# Nanobody substitutions at a strand and loop surface of a Barwin-related endoglucanase

The nanobody covered a patch of strands and loops, with a small contribution from a helix, on a Barwin-related endoglucanase from the fungal family Cordycipitaceae. This surface mixed glycine, alanine and cysteine with larger aromatic and polar side chains.

Target sequence: MHFTVFAVFAAAVVHAGHATYFEPNGNAGACGWDISNDVWAVALPPQAWDNGAHCGKGIKIKSNGKTLDGYIADLCAEGCASDQVDLTRGFFQQFSPLSAGKIVVDWSY

Starting nanobody sequence: QLQLVESGGGLVQAGGSMRLSCAASRNTVTYIMGWHRQAPGKQRELVAKILNILIKYADSVKGRFTISRDNTKNTVYLQMNSLKVEDTAVYYCAARDVQTGETYWGQGTQVTVSS

Predicted complex (target, then binder):
């Protein structure tokens, strides 16, 4: 009896989409930590929230050849498309002036 | 239902060290795990909390206490060094479900620091 084992490699999923920014102003996010506007924190769209399973974990944001690591701290419960993340003001500014409002990003865990 | 059991408390001299443990009845990776304490006549206060890379300490314990966890044992620790009489309290383990906001508590363990 011959078995052929197919190895399924779990490739890192890269999410192509957009980023906006928000100002938590030191208020607690959905993960339960206070978030200043200047930390590099990310709010996930509802489709990626996974019941908070990603809270406190790293997330890579890539835009225009720049890749930076932030951390997941919040849920964008309203106004985020399924491919959209919301960055704290200070994290967004690492990629683009606030006047851009919305930028194209890739993101991954 | 998540259950939390603290251990490691007792009597210790000022300047000494003690390690508290909190065993959870199941996986707590998605919970904010923490230690709170309540001294006689005072309100319960946060001592430390942890979620993945996120750690917070009360100002009164920074540099002396360290929170850590071992996910393979579903256990959270509080290492307490340079203990002061003011650290005397009942220490409670807490787990907060990030999704629902519900908090589960252990029964507490007494820590007494003698001068």
């Amino acid at each position: 009896m011959h078995f052929t084992v197919f190895a399924v490699f779990a490739a890192a999923v890269v999410h192509a989409g957009h980023a906006t920014y928000f100002e938590p102003n030191g208020n607690a996010g959905a993960c339960g930590w206070d978030i200043s506007n200047d930390v590099w924190a990310v709010a996930l769209p509802p489709q990626a929230w996974d019941n908070g399973a990603h809270c406190g974990k790293g997330i890579k944001i890539k835009s225009n050849g720049k890749t930076l690591d932030g951390y997941i701290a919040d849920l964008c419960a309203e106004g985020c498309a399924s491919d959209q993340v919301d960055l704290t003001r200070g994290f967004f500014q690492q990629f683009s002036p606030l006047s851009a409002g919305k930028i194209v990003v890739d993101w991954s865990y | 239902q998540l259950q939390l059991v603290e251990s490691g408390g007792g009597l210790v001299q000022a300047g000494g060290s003690m390690r508290l443990s909190c065993a959870a009845s199941r996986n707590t990776v998605t919970y904010i795990m923490g230690w709170h304490r309540q001294a006689p006549g005072k309100q319960r206060e946060l001592v430390a909390k942890i979620l993945n890379i996120l750690i917070k300490y009360a100002d009164s314990v920074k540099g002396r206490f360290t929170i850590s966890r071992d996910n393979t044992k579903n256990t959270v620790y509080l290492q307490m060094n340079s203990l002061k009489v003011e650290d005397t309290a009942v220490y409670y383990c807490a787990a907060r479900d990030v999704q629902t906001g519900e908090t589960y508590w252990g029964q507490g363990t007494q820590v007494t620091v003698s001068s």

Residues were numbered sequentially along each chain, without an antibody numbering scheme. The target site comprised G32, W33, G56, K57 and Y71 in strands, A30, C31, N51, G52, A53 and C55 in loops, and W49 in a helix. All structures and binding effects were model predictions, and experiments might show something different.

Each mutant was compared with the parent sequence, meaning the best design up to that point, and its substitutions were carried forward only if it ranked higher. All lay in the nanobody's binding loops, CDR1, CDR2 and CDR3.

## Binder position 51 and the surrounding loops

L51Y, in CDR2, weakened predicted binding. It replaced an aliphatic side chain with a larger aromatic one bearing a hydroxyl. Neither the starting nanobody nor the mutant could be placed reliably on the target, so no contact accounted for the difference.

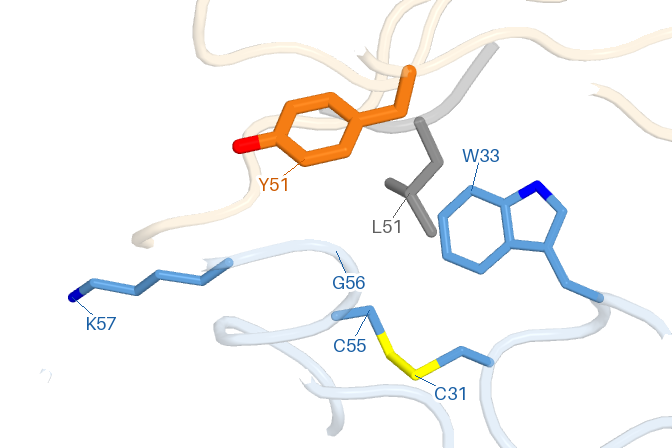
Binder substitution L51Y is shown with the old side chain in gray, the new one in orange, and target C31, W33, C55, G56 and K57 in blue. These views use one predicted model apiece and draw its polar contacts as dashes; only those that persist from model to model count as bonds in the text.

Computed binding also went down with L51N, again without a dependable structure of the complex. Asparagine is close to leucine in size but polar. Taken with the tyrosine result, this suggested that position 51 preferred a nonpolar side chain of moderate size.

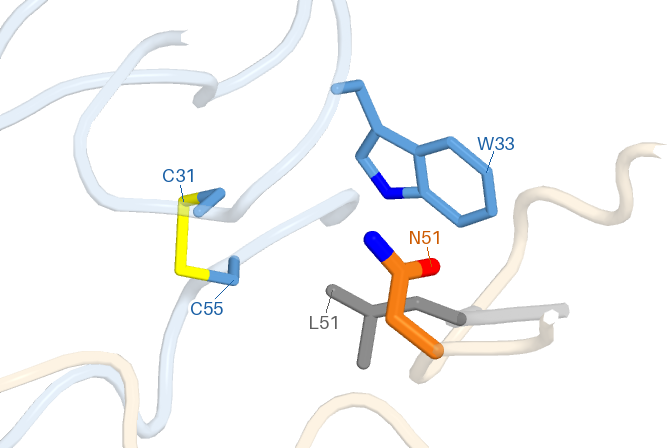
L51N is shown with target C31, W33 and C55.

T30D+Q99T was predicted to destabilize the complex. The pair added a negative charge to CDR1 and shortened a polar side chain in CDR3. The binding geometry remained uncertain, and the two effects could not be separated.

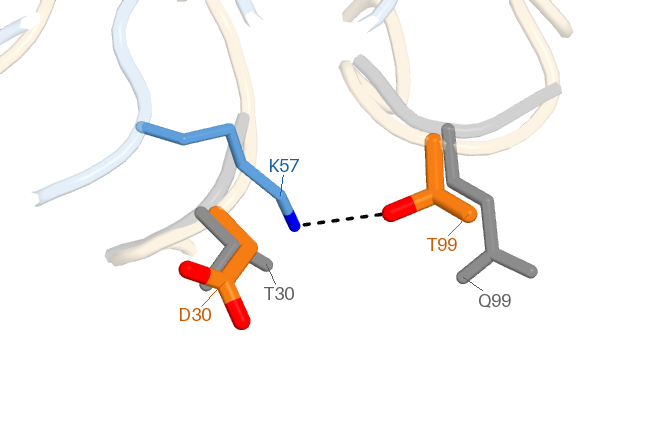
T30D+Q99T is shown with target K57, with the old binder laid onto the new pose.

For I32P+K49G, predicted binding was weaker. Proline restricts the backbone and removes an amide hydrogen, whereas glycine adds flexibility. Either could have disturbed its loop, CDR1 or CDR2 respectively, but there were no reliable contacts to test this against.

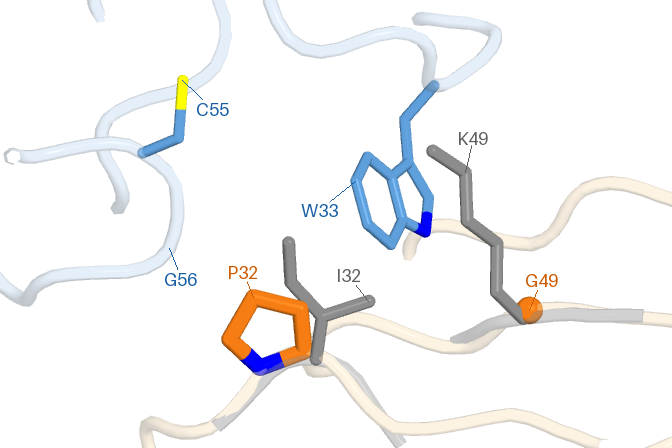
I32P+K49G is shown with target W33, C55 and G56, with the old binder superimposed on the new pose.

L51Y+I53L lowered computed binding. Changing the branching of the side chain at CDR2 position 53 did not make the tyrosine substitution favorable. The mutant's placement was unresolved, and the starting nanobody remained the parent sequence.

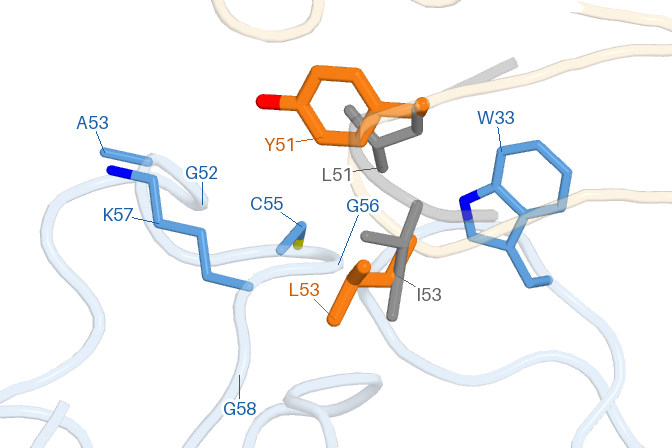
L51Y+I53L is shown with target residues including W33, C55, G56 and K57.

## Around target W33 and the N51 to C55 loop

K56S, in CDR2, strengthened predicted binding and was carried forward. With lysine the nanobody had no well-defined position, whereas the mutant adopted one in which S56 rested against target W33. A small, uncharged side chain may have fitted beside the indole ring more easily than a long, charged one.

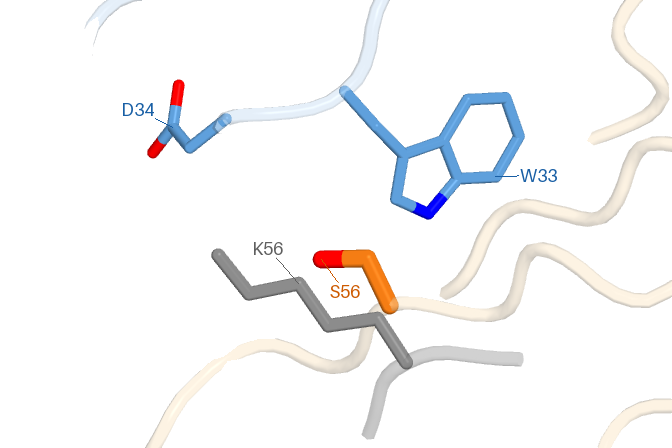
K56S is shown with target W33 and D34.

Computed binding fell with Q99Y. In the parent sequence, Q99 of CDR3 lay against target N51, but the tyrosine mutant could not be positioned with confidence. A flexible amide probably suited this polar neighbor better than a rigid ring.

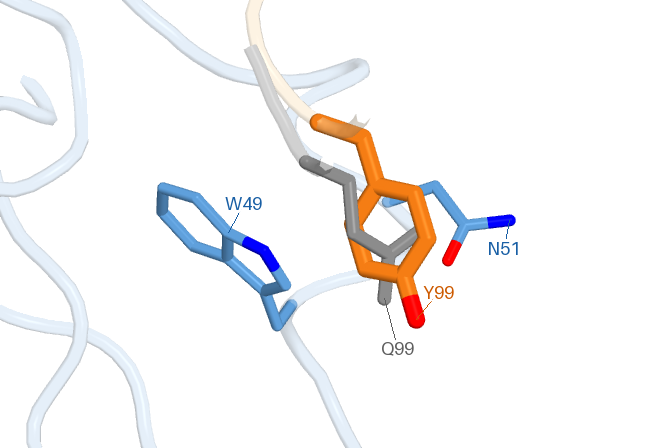
Q99Y is shown with target W49 and N51.

K49Y+S56R was predicted to destabilize the complex severely. Binder K49 had formed a hydrogen bond to the backbone of target G32, and both K49 and S56 had contacted target W33. The mutant had no reliable binding geometry. Loss of the lysine's hydrogen bond and the return of a long cation at position 56 were both plausible causes.

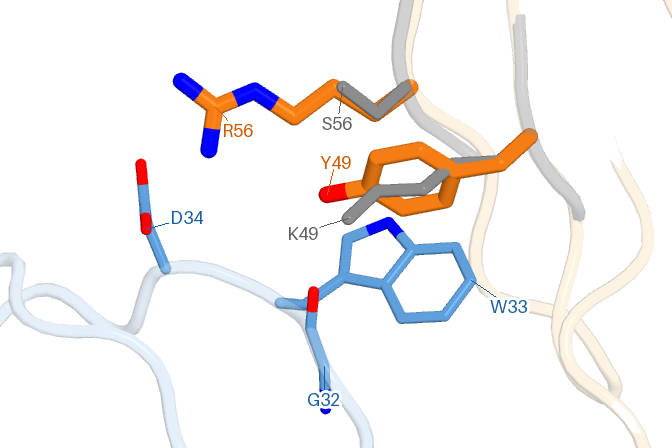
K49Y+S56R is laid onto the earlier design's pose, with target G32, W33 and D34.

With T30G+V98T, predicted binding was weaker. Binder T30 had rested on target A53, while V98 in CDR3 had grazed target A30, C31, W49, G52 and C55. The new contacts were uncertain. Threonine would have brought a hydroxyl to a largely nonpolar spot, although its effect was not isolated from that of the glycine.

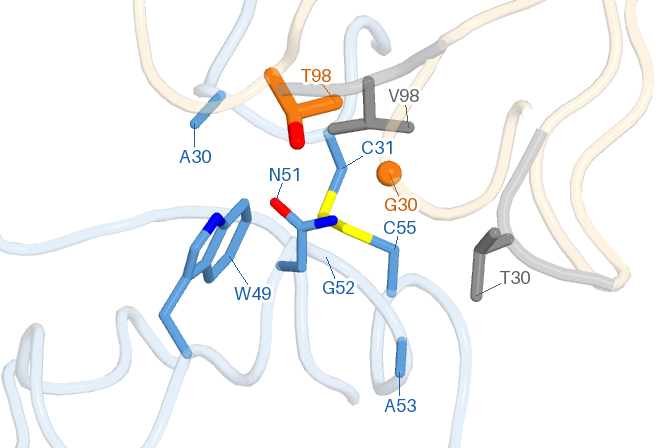
T30G+V98T is shown with target residues including A30, C31, W49, A53 and C55.

S56V reduced computed binding. Serine had contacted target W33, and with valine the complex was no longer well defined. Since valine is uncharged, removal of charge alone seemed unlikely to explain the advantage of serine, whose small size or hydroxyl may also have mattered.

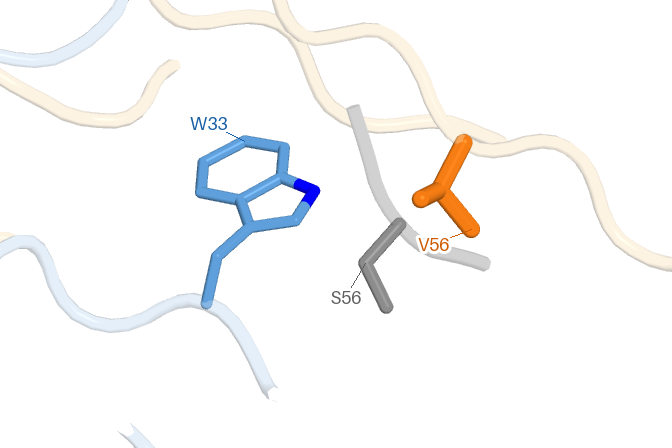
S56V is shown with target W33.

T30G+N52G made predicted binding much stronger, and both substitutions joined K56S in the parent sequence. Binder N52 in CDR2 had formed a hydrogen bond to the backbone of target C55 and lain against C55, G56 and K57, whereas the new glycine only brushed C55 and G56. Position 30 likewise exchanged its contact with target A53 for a marginal one with target G52.

Packing appeared elsewhere, between binder V29 and target A53, binder I32 and target G32, and binder V98 and target C31. Removing the side chains may have let the loops settle against the surface, outweighing the lost hydrogen bond. N52G was not tested alone and T30G had also occurred in a lower-ranked pair, so the gain could be assigned only to the combination.

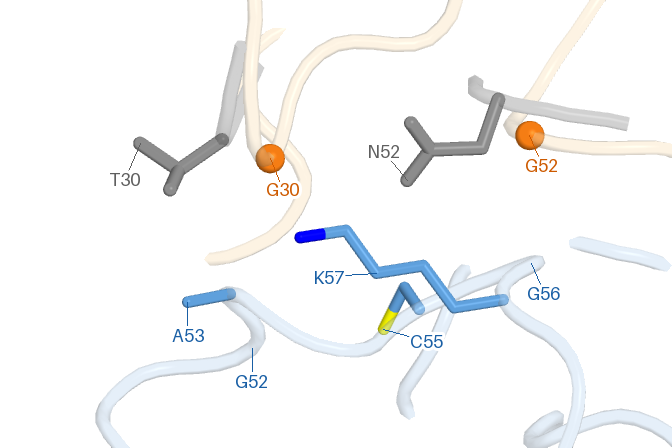
T30G+N52G is shown with target G52, A53, C55, G56 and K57.

## The target C31 to W33 segment and Y71

Computed binding dropped sharply with L54W+V98Y. Binder L54 in CDR2 had fitted against target W33, G56 and Y71, and V98 against target C31. No trustworthy arrangement emerged for the mutant. One or both aromatic rings may have been too large for the space occupied by the aliphatic residues.

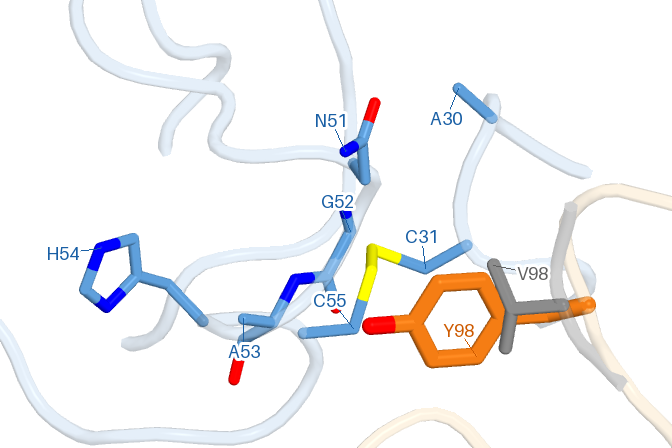
V98Y is shown on the earlier design's pose, with target residues including A30, C31, G52 and C55.

I32V gave much weaker predicted binding. The CDR1 isoleucine had contacted target G32, and valine contacted target W33 instead. The extra carbon of isoleucine may have helped it reach the backbone at the glycine, though this small shift in contacts did not fully explain so large a loss.

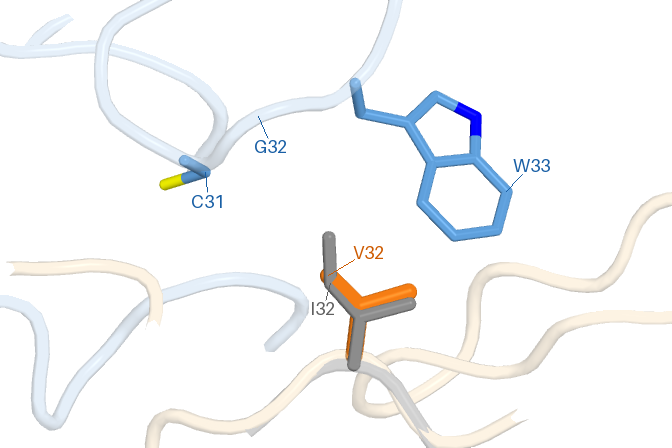
I32V is shown with target C31, G32 and W33.

I32E was also predicted to destabilize the complex greatly. It put a carboxylate in place of the hydrocarbon that had covered target G32, and the nanobody's position became uncertain. Burying a charge without a partner is costly, and together with I32V the result suggested a need for both the shape and the nonpolar character of isoleucine.

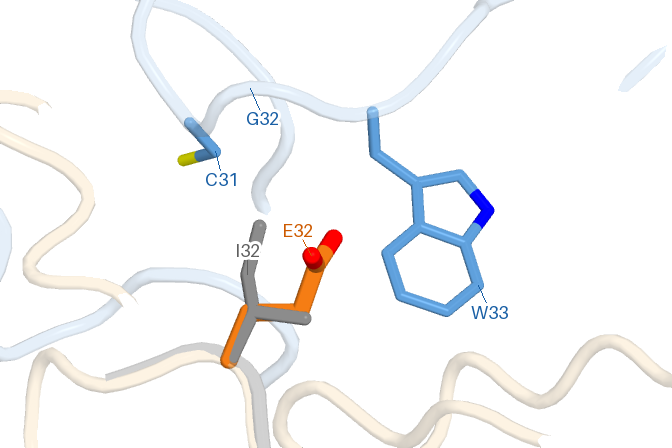
I32E is overlaid on the earlier design's pose, with target C31, G32 and W33.

K49N caused a large fall in computed binding. In this parent sequence, K49 lay against target W33 without its earlier hydrogen bond to G32, and the mutant could not be placed reliably. The long lysine chain probably covered the indole in a way that asparagine could not. The earlier glycine and tyrosine mutants were consistent with a preference for lysine, although each had carried a second substitution.

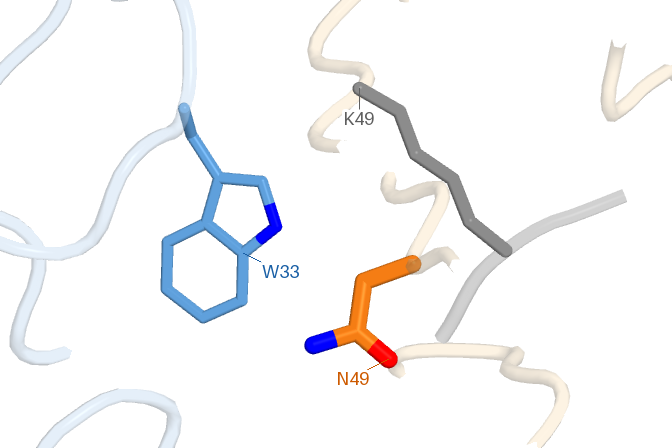
K49N is shown with target W33.

Predicted binding was far weaker for L54M+S56I. Both original residues had contacted target W33, with L54 also reaching G56 and Y71, but the mutant's contacts were unresolved. Isoleucine at position 56 resembled the disfavored valine in branching close to the backbone. The more flexible methionine may also have contributed.

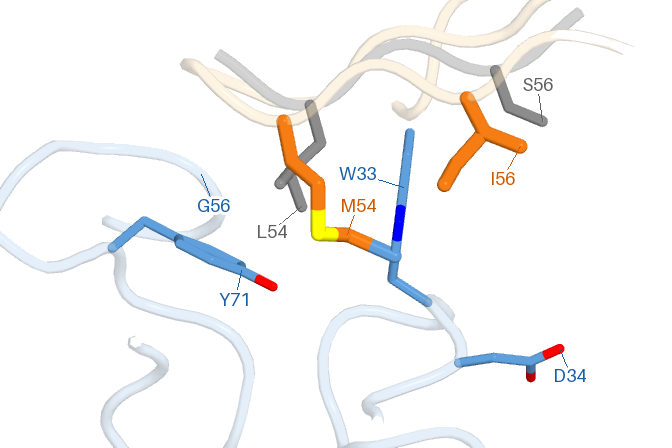
L54M+S56I is shown with target W33, D34, G56 and Y71.

## The target A53 to K57 segment

I50L+G52D lowered computed binding markedly. In CDR2, I50 had made only glancing contact with target W33, as had binder G52 with target C55 and G56. These light contacts explained little, and the mutant had no dependable placement. Aspartate may have crowded a close approach that glycine allowed, or leucine may have altered the loop's support.

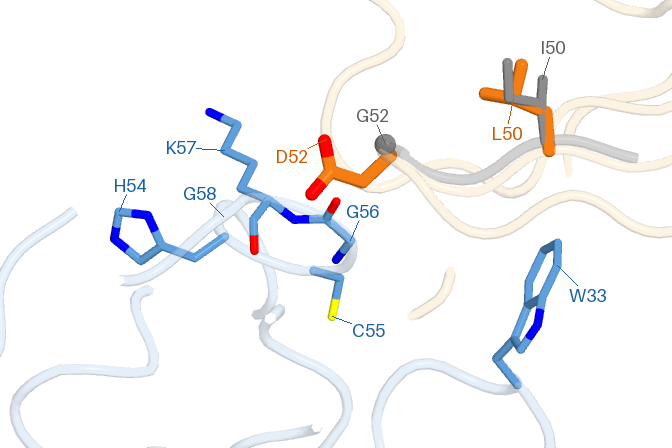
I50L+G52D is laid onto the earlier design's pose, with target residues including W33, C55, G56 and K57.

V29D, in CDR1, was predicted to stabilize the complex and was retained. Valine had rested against target A53. Aspartate kept that contact and also reached target K57, forming a salt bridge, while binder Q99 gained a hydrogen bond to target W49. Pairing opposite charges without giving up the existing packing was the likely benefit.

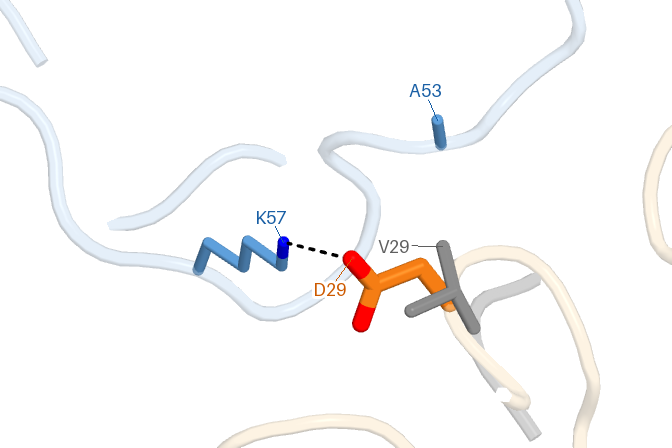
V29D is shown with target A53 and K57.

## The assembled interface

The best design carried V29D+T30G+N52G+K56S. Its predicted binding was much stronger than that of the starting nanobody, and its interface was modelled with moderate confidence.

Final nanobody sequence: QLQLVESGGGLVQAGGSMRLSCAASRNTDGYIMGWHRQAPGKQRELVAKILGILISYADSVKGRFTISRDNTKNTVYLQMNSLKVEDTAVYYCAARDVQTGETYWGQGTQVTVSS

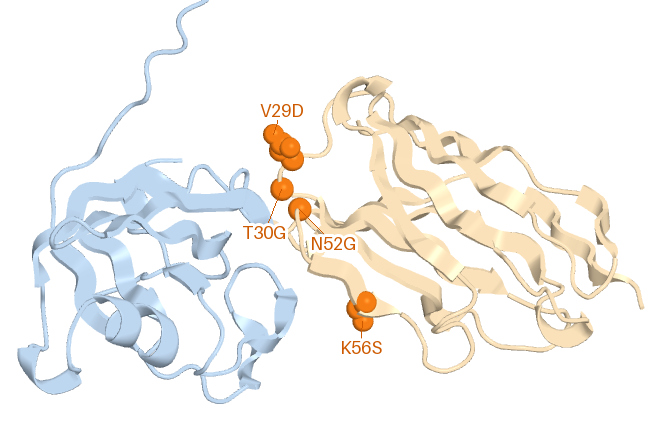
The whole final complex is shown with the target in pale blue, the binder in pale orange, and the side chains that differ from the start as orange spheres.

Target W33 formed the center of the modelled interface, contacted by binder I32, K49, L51 and L54. Binder L51 also lay against target C31 and C55, and V98 against C31. Binder I53 and L54 covered target Y71, and the I53 backbone formed a hydrogen bond with that of target G56. Polar side-chain interactions came from binder D29, paired with target K57, and binder Q99, hydrogen-bonded to target W49 beside N51.

Overall, the predictions favored aliphatic side chains of closely matched size over the target's aromatic and cysteine residues: isoleucine at binder position 32, leucine at 51 and, less directly tested, I53, L54 and V98. Around these they favored a long lysine at 49, a small serine at 56, glycines at 30 and 52 in combination, glutamine at 99, and an aspartate at 29 within reach of target K57. They disfavored shortening or charging position 32, shortening 49 and enlarging 56, as well as every mutant that introduced an aromatic ring into the binding loops.